# Redesigning a minibinder for a Nocardia sensor domain

The target is a sensor domain-containing protein from Nocardia. Its binding site spans several strands and a neighboring helix, with hydrophobic side chains bordered by polar and acidic ones.

Target sequence: MGDQFSGAISRATTSYSDPNFASIDIDAASYADDGAAQAFSSIQQLLRQCTEYSGTDADRNSLSYRIDKFQQPPIGDVSVAFEVRTSSQGMSLYSAATLIMVGSSVVQIAESAPQPIDPSAFHDLAERQVHRFKGIQGP

The starting minibinder, 68 residues long: GEATLRVPVLVPVRPEQLNSDTVHRVRPDHPSPDFEVEPEVRPLPSVLQVGDRLFRRFVLTLRARPAR

Co-folded model of the target and the binder:
């Protein structure tokens, strides 16, 4: 378990694979009072400060990751998107993510693919998932 | 409370490693006292294939300290 947001009063996650995209993740957390706005603001600071990461695979090969801006039309009350490039042995792989504030909740939607993520397709995907989330959780 | 950010990361794997409990660690290149990184990434069920190479999907968790 261990996937709870700090300060959240509830959390939900789901994942699925799309034949046109490698995989989709949805993470949502709900907060009391103005906790969602505070969480959203804190996450924006993280995105500005923490853009480069390193690791190794199981065979000790080097991995690097870089977060960059990813232009998206707004979704929900406030939203911010980013892309992540994974570099492994000369190959680049792509993820895109968006963080969306909806009422007292913060929703994160992410996608990974072997090629750069199409901004329009990702936007449509993210909107559908937020709509689904609103239908499940309710205001 | 801390707010968390979940960052999608990919790790190349061999087919025999797909269901492995192998721990993968990822760290920021420029750490800061205003946040902490859970060093062990959490696996997701999905796998990305590029040619004959496989990549397992993971989540890196970052937490902002409530510093204001």
């Amino acid at each position: 378990m261990g996937d709870q947001f700090s300060g959240a009063i509830s959390r939900a996650t789901t994942s699925y694979s799309d034949p046109n995209f490698a995989s989709i993740d949805i993470d949502a957390a709900s907060y009391a009072d103005d906790g969602a706005a505070q969480a959203f603001s804190s996450i924006q600071q993280l995105l500005r400060q923490c853009t480069e990461y390193s690791g190794t695979d199981a065979d000790r090969n080097s991995l690097s990751y870089r977060i960059d801006k990813f232009q998206q039309p707004p979704i929900g009350d406030v939203s911010v998107a980013f892309e992540v490039r994974t570099s492994s042995q000369g190959m680049s792989l792509y993820s895109a993510a968006t963080l969306i504030m909806v009422g007292s909740s913060v929703v994160q939607i992410a996608e990974s693919a072997p090629q750069p993520i199409d901004p329009s397709a990702f936007h449509d995907l993210a909107e559908r998932q937020v709509h689904r989330f609103k239908g499940i959780q309710g205001p | 409370g801390e707010a968390t950010l979940r960052v999608p990361v990919l790790v190349p794997v061999r087919p025999e490693q797909l269901n492995s409990d192998t721990v993968h660690r990822v760290r920021p290149d420029h750490p800061s006292p205003d946040f902490e990184v859970e060093p062990e990434v959490r696996p997701l069920p999905s796998v990305l294939q590029v040619g004959d190479r496989l990549f397992r999907r993971f989540v890196l968790t970052l937490r902002a300290r409530p510093a204001r």

Every structure and binding change here comes from a computational prediction, and none was measured in the lab. All edits are to the binder, and each variant is built on, and compared with, the best design so far.

## 1. What does D29->V/L44->E/R53->F do?

The variant ranks about the same, so the starting design stays. In a binder loop, valine removes the like-charge pairing of D29 with target E52 but gives up a hydrogen bond to target S54. Binder F53, on strand 5, settles against target M91, while loop residue E44 finds no lasting partner. These effects may be small, or they may cancel.

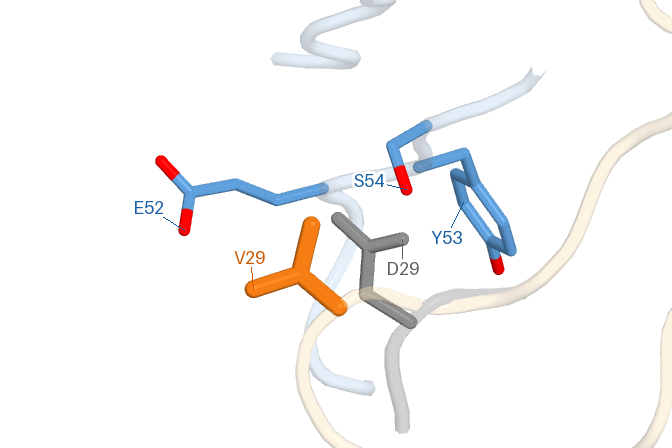
D29->V, with the old side chain in gray, the new one in orange, and target E52, Y53 and S54 in blue. Here and below, any dashes link polar atoms that lie close in one sampled model; some don't hold up in repeat predictions, and the text doesn't count them.

## 2. How does the charge reversal D29->K fare?

Computed binding goes down, and the edit is dropped. Lysine keeps the backbone hydrogen bond to target E52 but forms no salt bridge with it, and the bond to target S54 disappears. The valine variant lost that bond too, so this alone doesn't explain the decline.

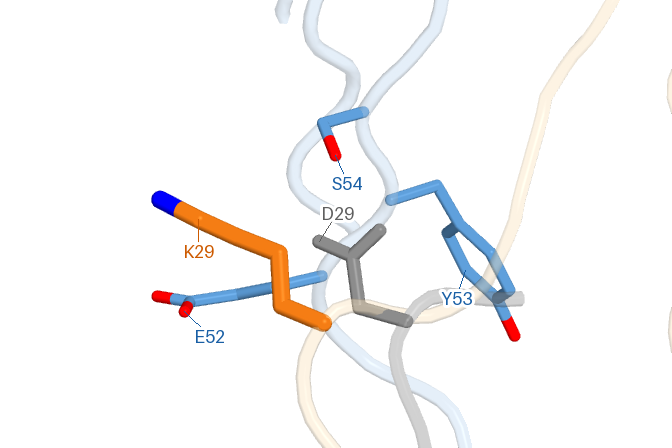
D29->K beside target E52, Y53 and S54.

## 3. What happens with R14->Y?

The ranking holds steady, and arginine stays. This loop position trades a salt bridge with target D59 for a hydrogen bond and packing against the same residue. The aspartate appears to accept a neutral donor about as readily as a charged one.

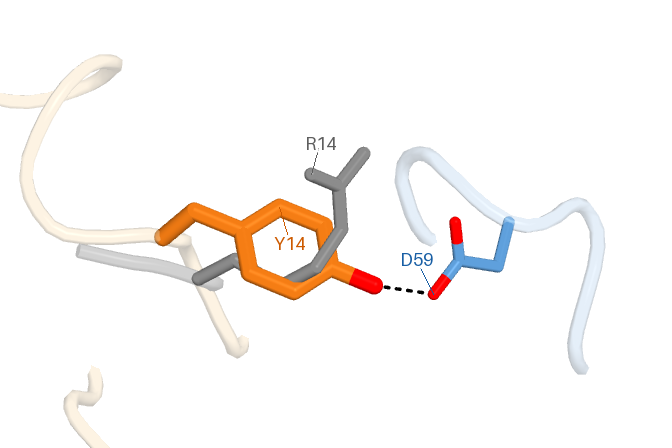
R14->Y next to target D59.

## 4. Does R42->A make a difference?

Computed binding is essentially unchanged, and the edit is not kept. Neither side chain at this strand 3 position has a lasting contact with the target, which probably explains the indifference.

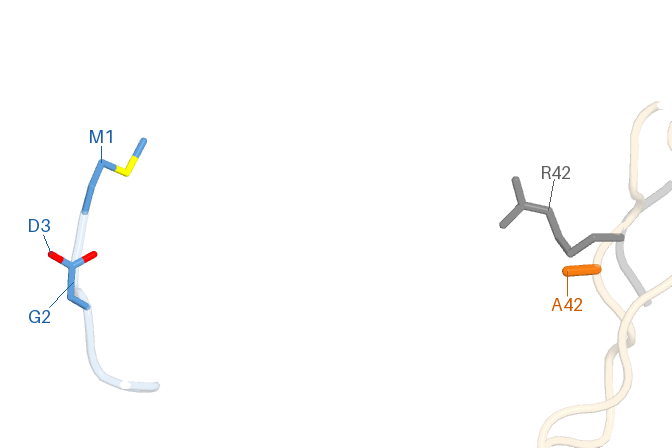
R42->A with target M1, G2 and D3.

## 5. Where does E2->D/P12->L/P28->V rank?

It ranks far lower and is discarded. On binder strand 1, P12 rested against target D57 and L63, whereas leucine meets target Q89. The binder shifts, and its P8 leaves target V84 and S95. Binder V28 still touches target Y53, and position 2 stays peripheral. Losing proline's backbone constraint may be responsible, though no edit is isolated.

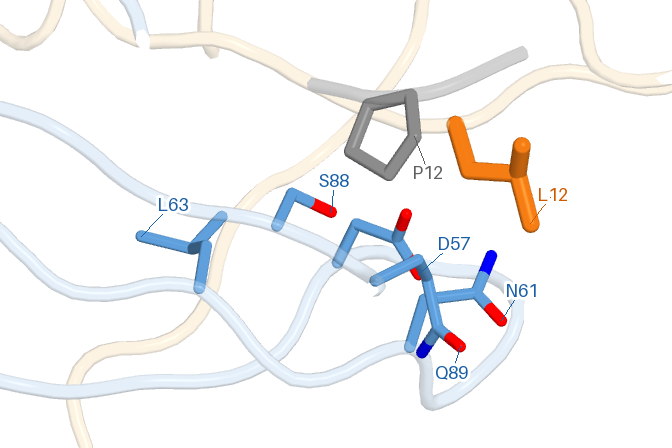
P12->L among target D57, L63, S88 and Q89.

## 6. What comes of V26->M?

Computed binding goes up, making this the best design so far. On binder strand 2, valine touched target Y53 and Y65. The longer, flexible methionine keeps both and also reaches target S54, G55 and L63. The whole binder shifts, bringing its T4 against target D3 and Q4, so the gain may owe as much to the new seating as to methionine's own packing.

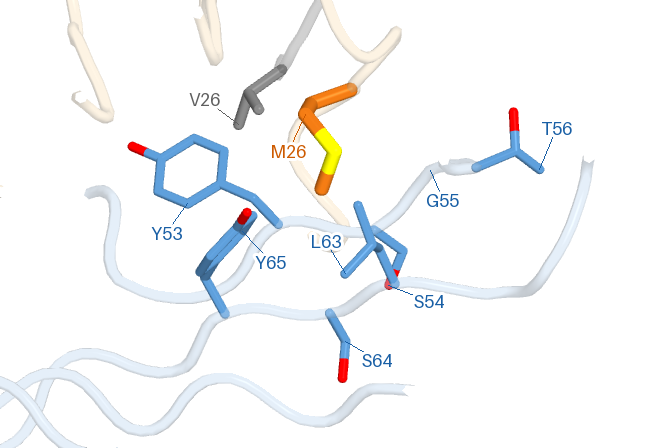
V26->M with target Y53, S54, G55, L63 and Y65.

## 7. How does H30->R compare?

The two designs rank about level, so histidine stays. Binder H30 leans on target E52 from a loop, and arginine, despite its complementary charge, makes no stable contact. Nearby, binder D34 gains a hydrogen bond to target Q49, possibly offsetting the loss.

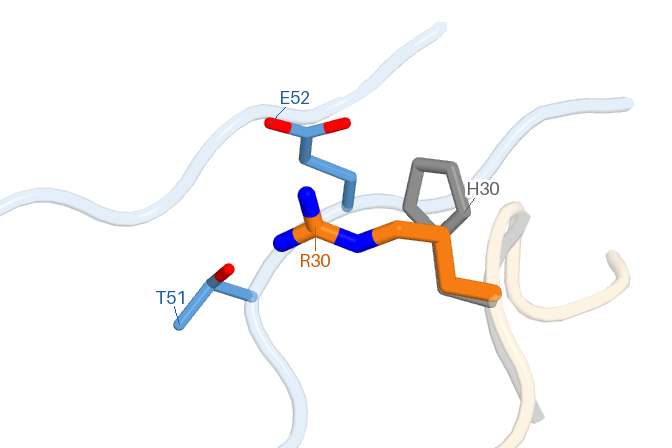
H30->R with target T51 and E52.

## 8. What is the effect of R6->S?

The calculation has no clear preference, and R6 remains. Both residues at this strand 1 position touch target Q4 and form a backbone hydrogen bond to target Q108. A backbone bond needs no particular side chain, which may be why serine suffices.

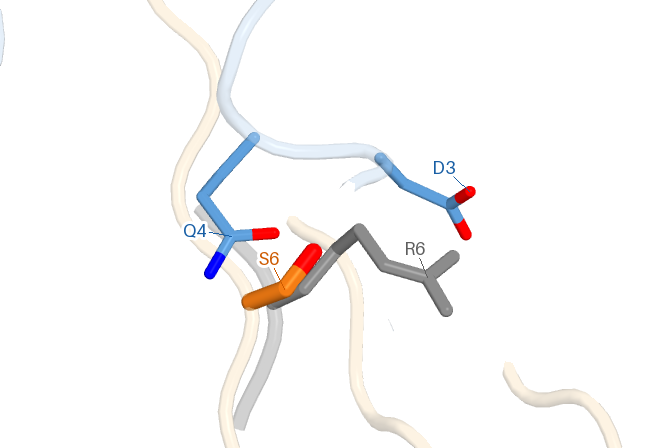
R6->S beside target D3 and Q4.

## 9. How does H24->Y/M26->L/H30->R fare?

The calculation strongly disfavors it, and nothing carries forward. Of methionine's partners, the branched L26 retains only target G55. Binder loop residue 24 exchanges target L63 for A58, the binder moves, and its D29 loses the backbone bond to target E52. Since H30->R was neutral alone, suspicion falls on the other edits or the combination.

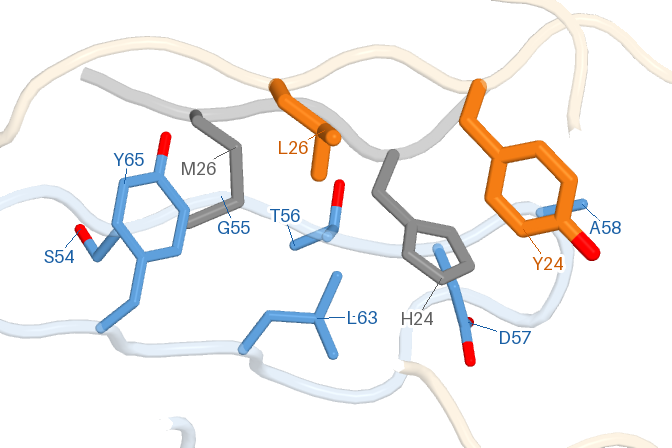
M26->L and H24->Y with target G55, D57, A58, L63 and Y65.

## 10. What does V9->I/M26->F/V50->E do?

Computed binding falls sharply, so the variant is set aside. Binder F26 reaches the same residues as methionine, but I9 on strand 1 loses valine's contact with target Y65. On binder strand 4, E50 puts a charge against the nonpolar target residues F21 and P114. Shielding a carboxylate from water is costly, making that one plausible cause among several.

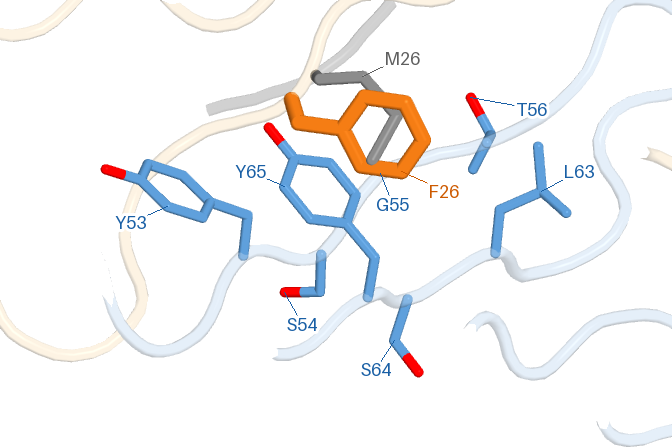
M26->F among target Y53, S54, G55, L63 and Y65.

## 11. What does D29->K do alongside M26?

This time it ranks about the same, and D29 stays. Lysine gives up hydrogen bonding to target S54 but now forms a salt bridge with target E52, perhaps an even trade. The same edit ranked lower in the starting design, so its effect depends on the surrounding binder.

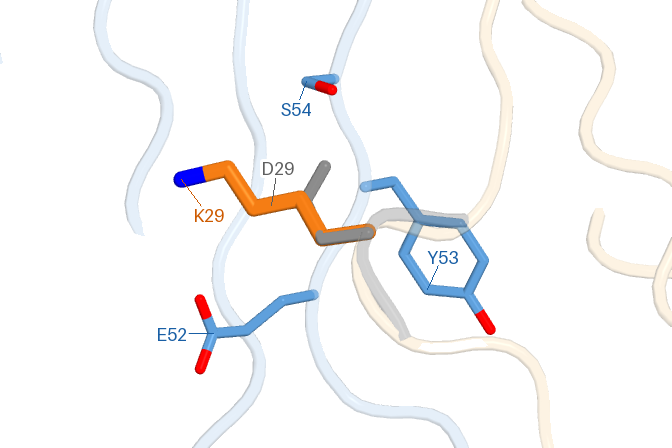
D29->K with target E52, Y53 and S54.

## 12. Where does E2->S/D34->S/F35->T land?

It comes out roughly even and is not adopted. On binder strand 3, F35 lay against Q45 and Q49 of the target helix. Threonine substitutes a hydrogen bond to target Q49, while binder S32 loses its own. Loop positions 2 and 34 only graze the target, before and after. This polar edge seems not to require an aromatic ring.

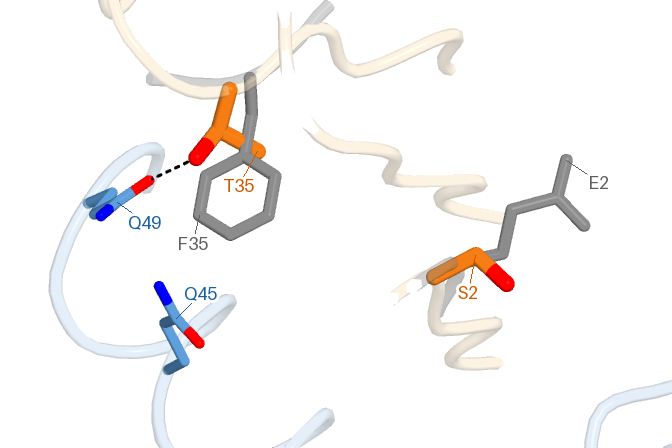
F35->T and E2->S, with target Q45 and Q49.

## 13. What happens with P8->N/V9->I/P28->F?

The variant ranks much lower and is dropped. On strand 1, binder N8 adds hydrogen bonds to target D25 and S112 but loses proline's contact with target A110. Binder I9 still meets target Y65, and F28 on strand 2 reaches target C50 as well as Y53. The new contacts may fail to repay the loss of two rigid prolines, although V9->I could also contribute.

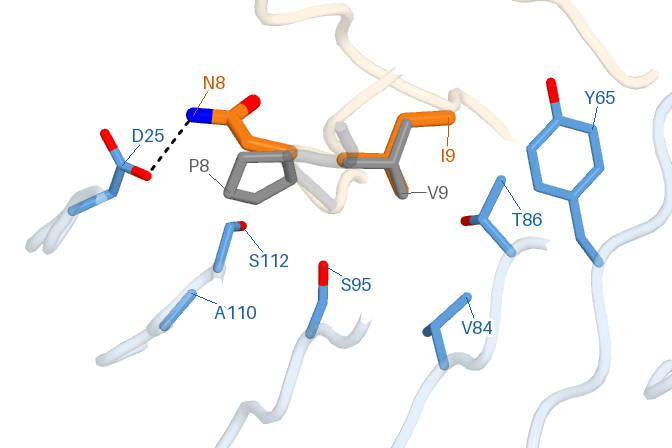
P8->N and V9->I with target D25, Y65, S95, A110 and S112.

## 14. How does E2->A/P8->L/L60->F compare?

Computed binding drops steeply, and the best design so far stands. Binder L8 keeps the backbone bond to target S95 but, like asparagine, loses target A110. On strand 5, binder residue 60 switches from target Y65 to Y53, while position 2 remains marginal. With polar and nonpolar replacements both in disfavored variants, P8's compact ring may matter, though neither was tested alone.

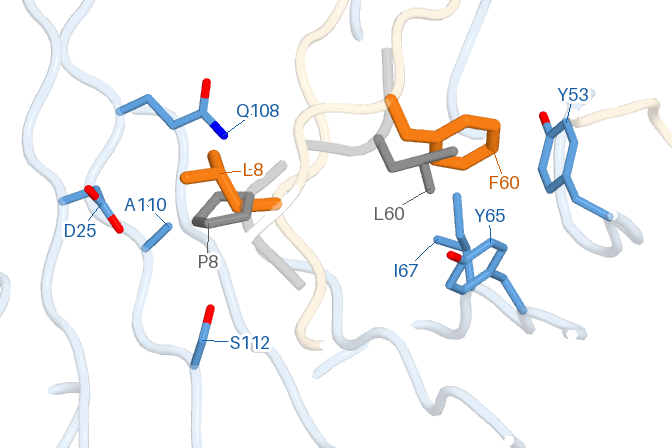
P8->L and L60->F with target D25, Y53, Y65 and A110.

## 15. What comes of M26->A/D29->K/F35->L?

The calculation favors it, and all three edits join the best design so far. Alanine surrenders methionine's broad packing and merely brushes target S54 and G55. Binder K29 keeps the backbone bond to target E52 and removes the like-charge pairing, without forming a salt bridge. Binder L35 adds target C50 to its partners, and binder V37 and L62 both gain target L46.

A smaller residue at 26 might let the binder settle closer to the target helix. No edit can take sole credit, but methionine's contacts are evidently dispensable in this combination.

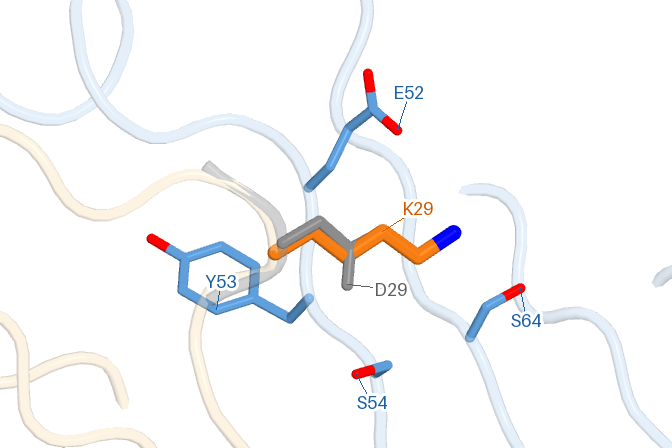
D29->K with target E52, Y53, S54 and S64.

## 16. Does R6->T make a difference?

The ranking hardly moves, so arginine stays. Threonine preserves the backbone bond to target Q108, touches target D3 and adds a hydrogen bond to target Q4. As with serine, the backbone seems to be what counts here.

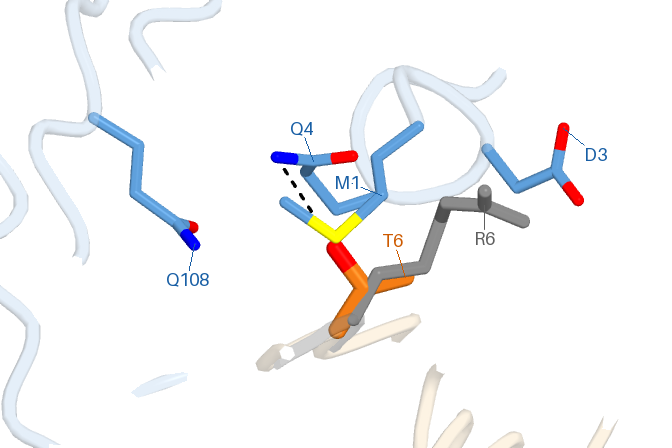
R6->T among target M1, D3, Q4 and Q108.

## 17. Where does T22->V/H24->Q/H30->R rank?

It ranks lower, and these loop edits are dropped. Binder Q24 keeps target D57 but loses histidine's contact with target L63, and V22 loses a faint touch on target A58. Binder R30 now forms a salt bridge with target E52. Tyrosine at 24 also lost target L63 in a disfavored variant, hinting that histidine fits this spot better.

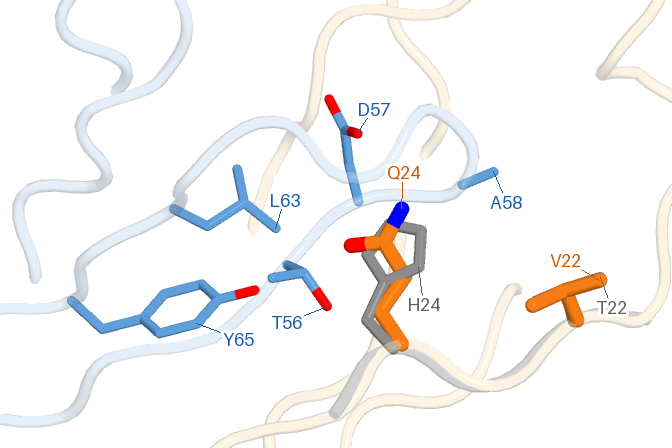
H24->Q and T22->V with target D57, A58 and L63.

## 18. What is the effect of Q49->F?

Computed binding stays about level, and the edit is not kept. Binder Q49, on strand 4, has no regular partner, and phenylalanine only skims target P19. The ring probably buries too little surface to matter.

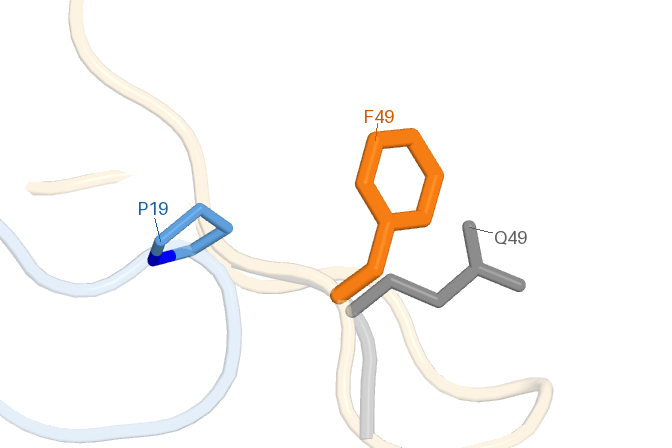
Binder edit Q49->F near target P19.

## 19. How does L35->I fare?

It ranks much the same, so leucine remains. Isoleucine keeps target C50 and exchanges target Q45 and Q49 for L46. The two isomers appear to cover this stretch of the target about equally well.

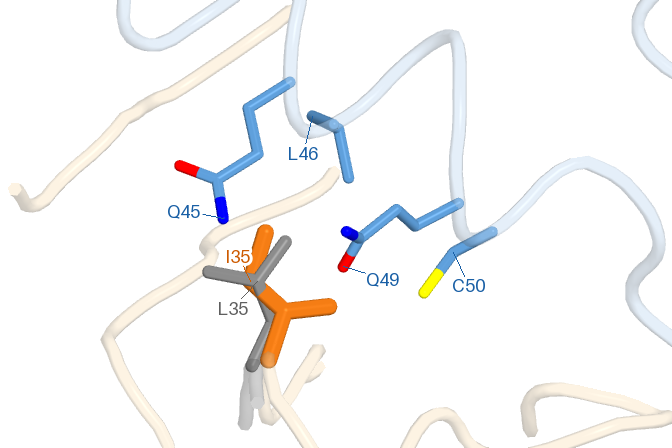
L35->I beside target Q45, L46, Q49 and C50.

## The final design

The overall best is variant 15, which carries V26->A/D29->K/F35->L relative to the start. It ranks far higher than the starting design, and its interface is predicted with confidence.

Final sequence: GEATLRVPVLVPVRPEQLNSDTVHRARPKHPSPDLEVEPEVRPLPSVLQVGDRLFRRFVLTLRARPAR

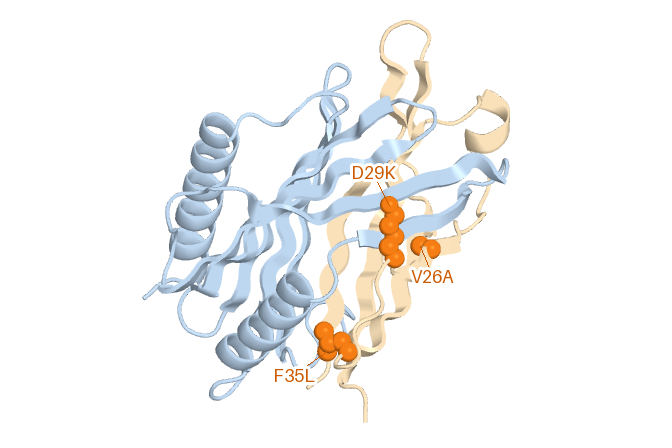
The final complex, with the target in pale blue, the binder in pale orange, and side chains that differ from the start as orange spheres.

## What this target wants from a binder

The predictions favor nonpolar side chains along binder strand 1. Its L5 and V7 cover the target patch of L46, L47, F82 and V84, while binder P8 meets target A110, and binder L10 and P12 gather around target L93. Binder strand 2 and the following loop pair with the target's backbone, joining binder R25, R27 and K29 to target T56, S54 and E52. At the edges, binder R14 and R57 form salt bridges with target D59 and D25, though tyrosine also serves at 14. Many of these contacts were never tested by an edit.

The computed gains involve binder positions 26, 29 and 35. Methionine at 26 is favored over valine, and alanine ranks higher still when accompanied by K29 and L35. In that arrangement, the binder's aliphatic L35, V37 and L62 cover the target surface around L46 and C50. Isoleucine does about as well at 35, and the edits tried at binder positions 6, 42 and 49 change little.

The predictions argue against replacing binder P8, P12, P28 or H24, and for caution with isoleucine at 9, leucine or phenylalanine at 26, glutamate at 50 and phenylalanine at 60. Each warning rests on combined edits, so the individual causes remain uncertain. Overall, the calculation favors keeping the prolines and backbone pairing while fitting nonpolar side chains to the target helix, and an extra hydrogen bond or salt bridge does not reliably raise predicted binding.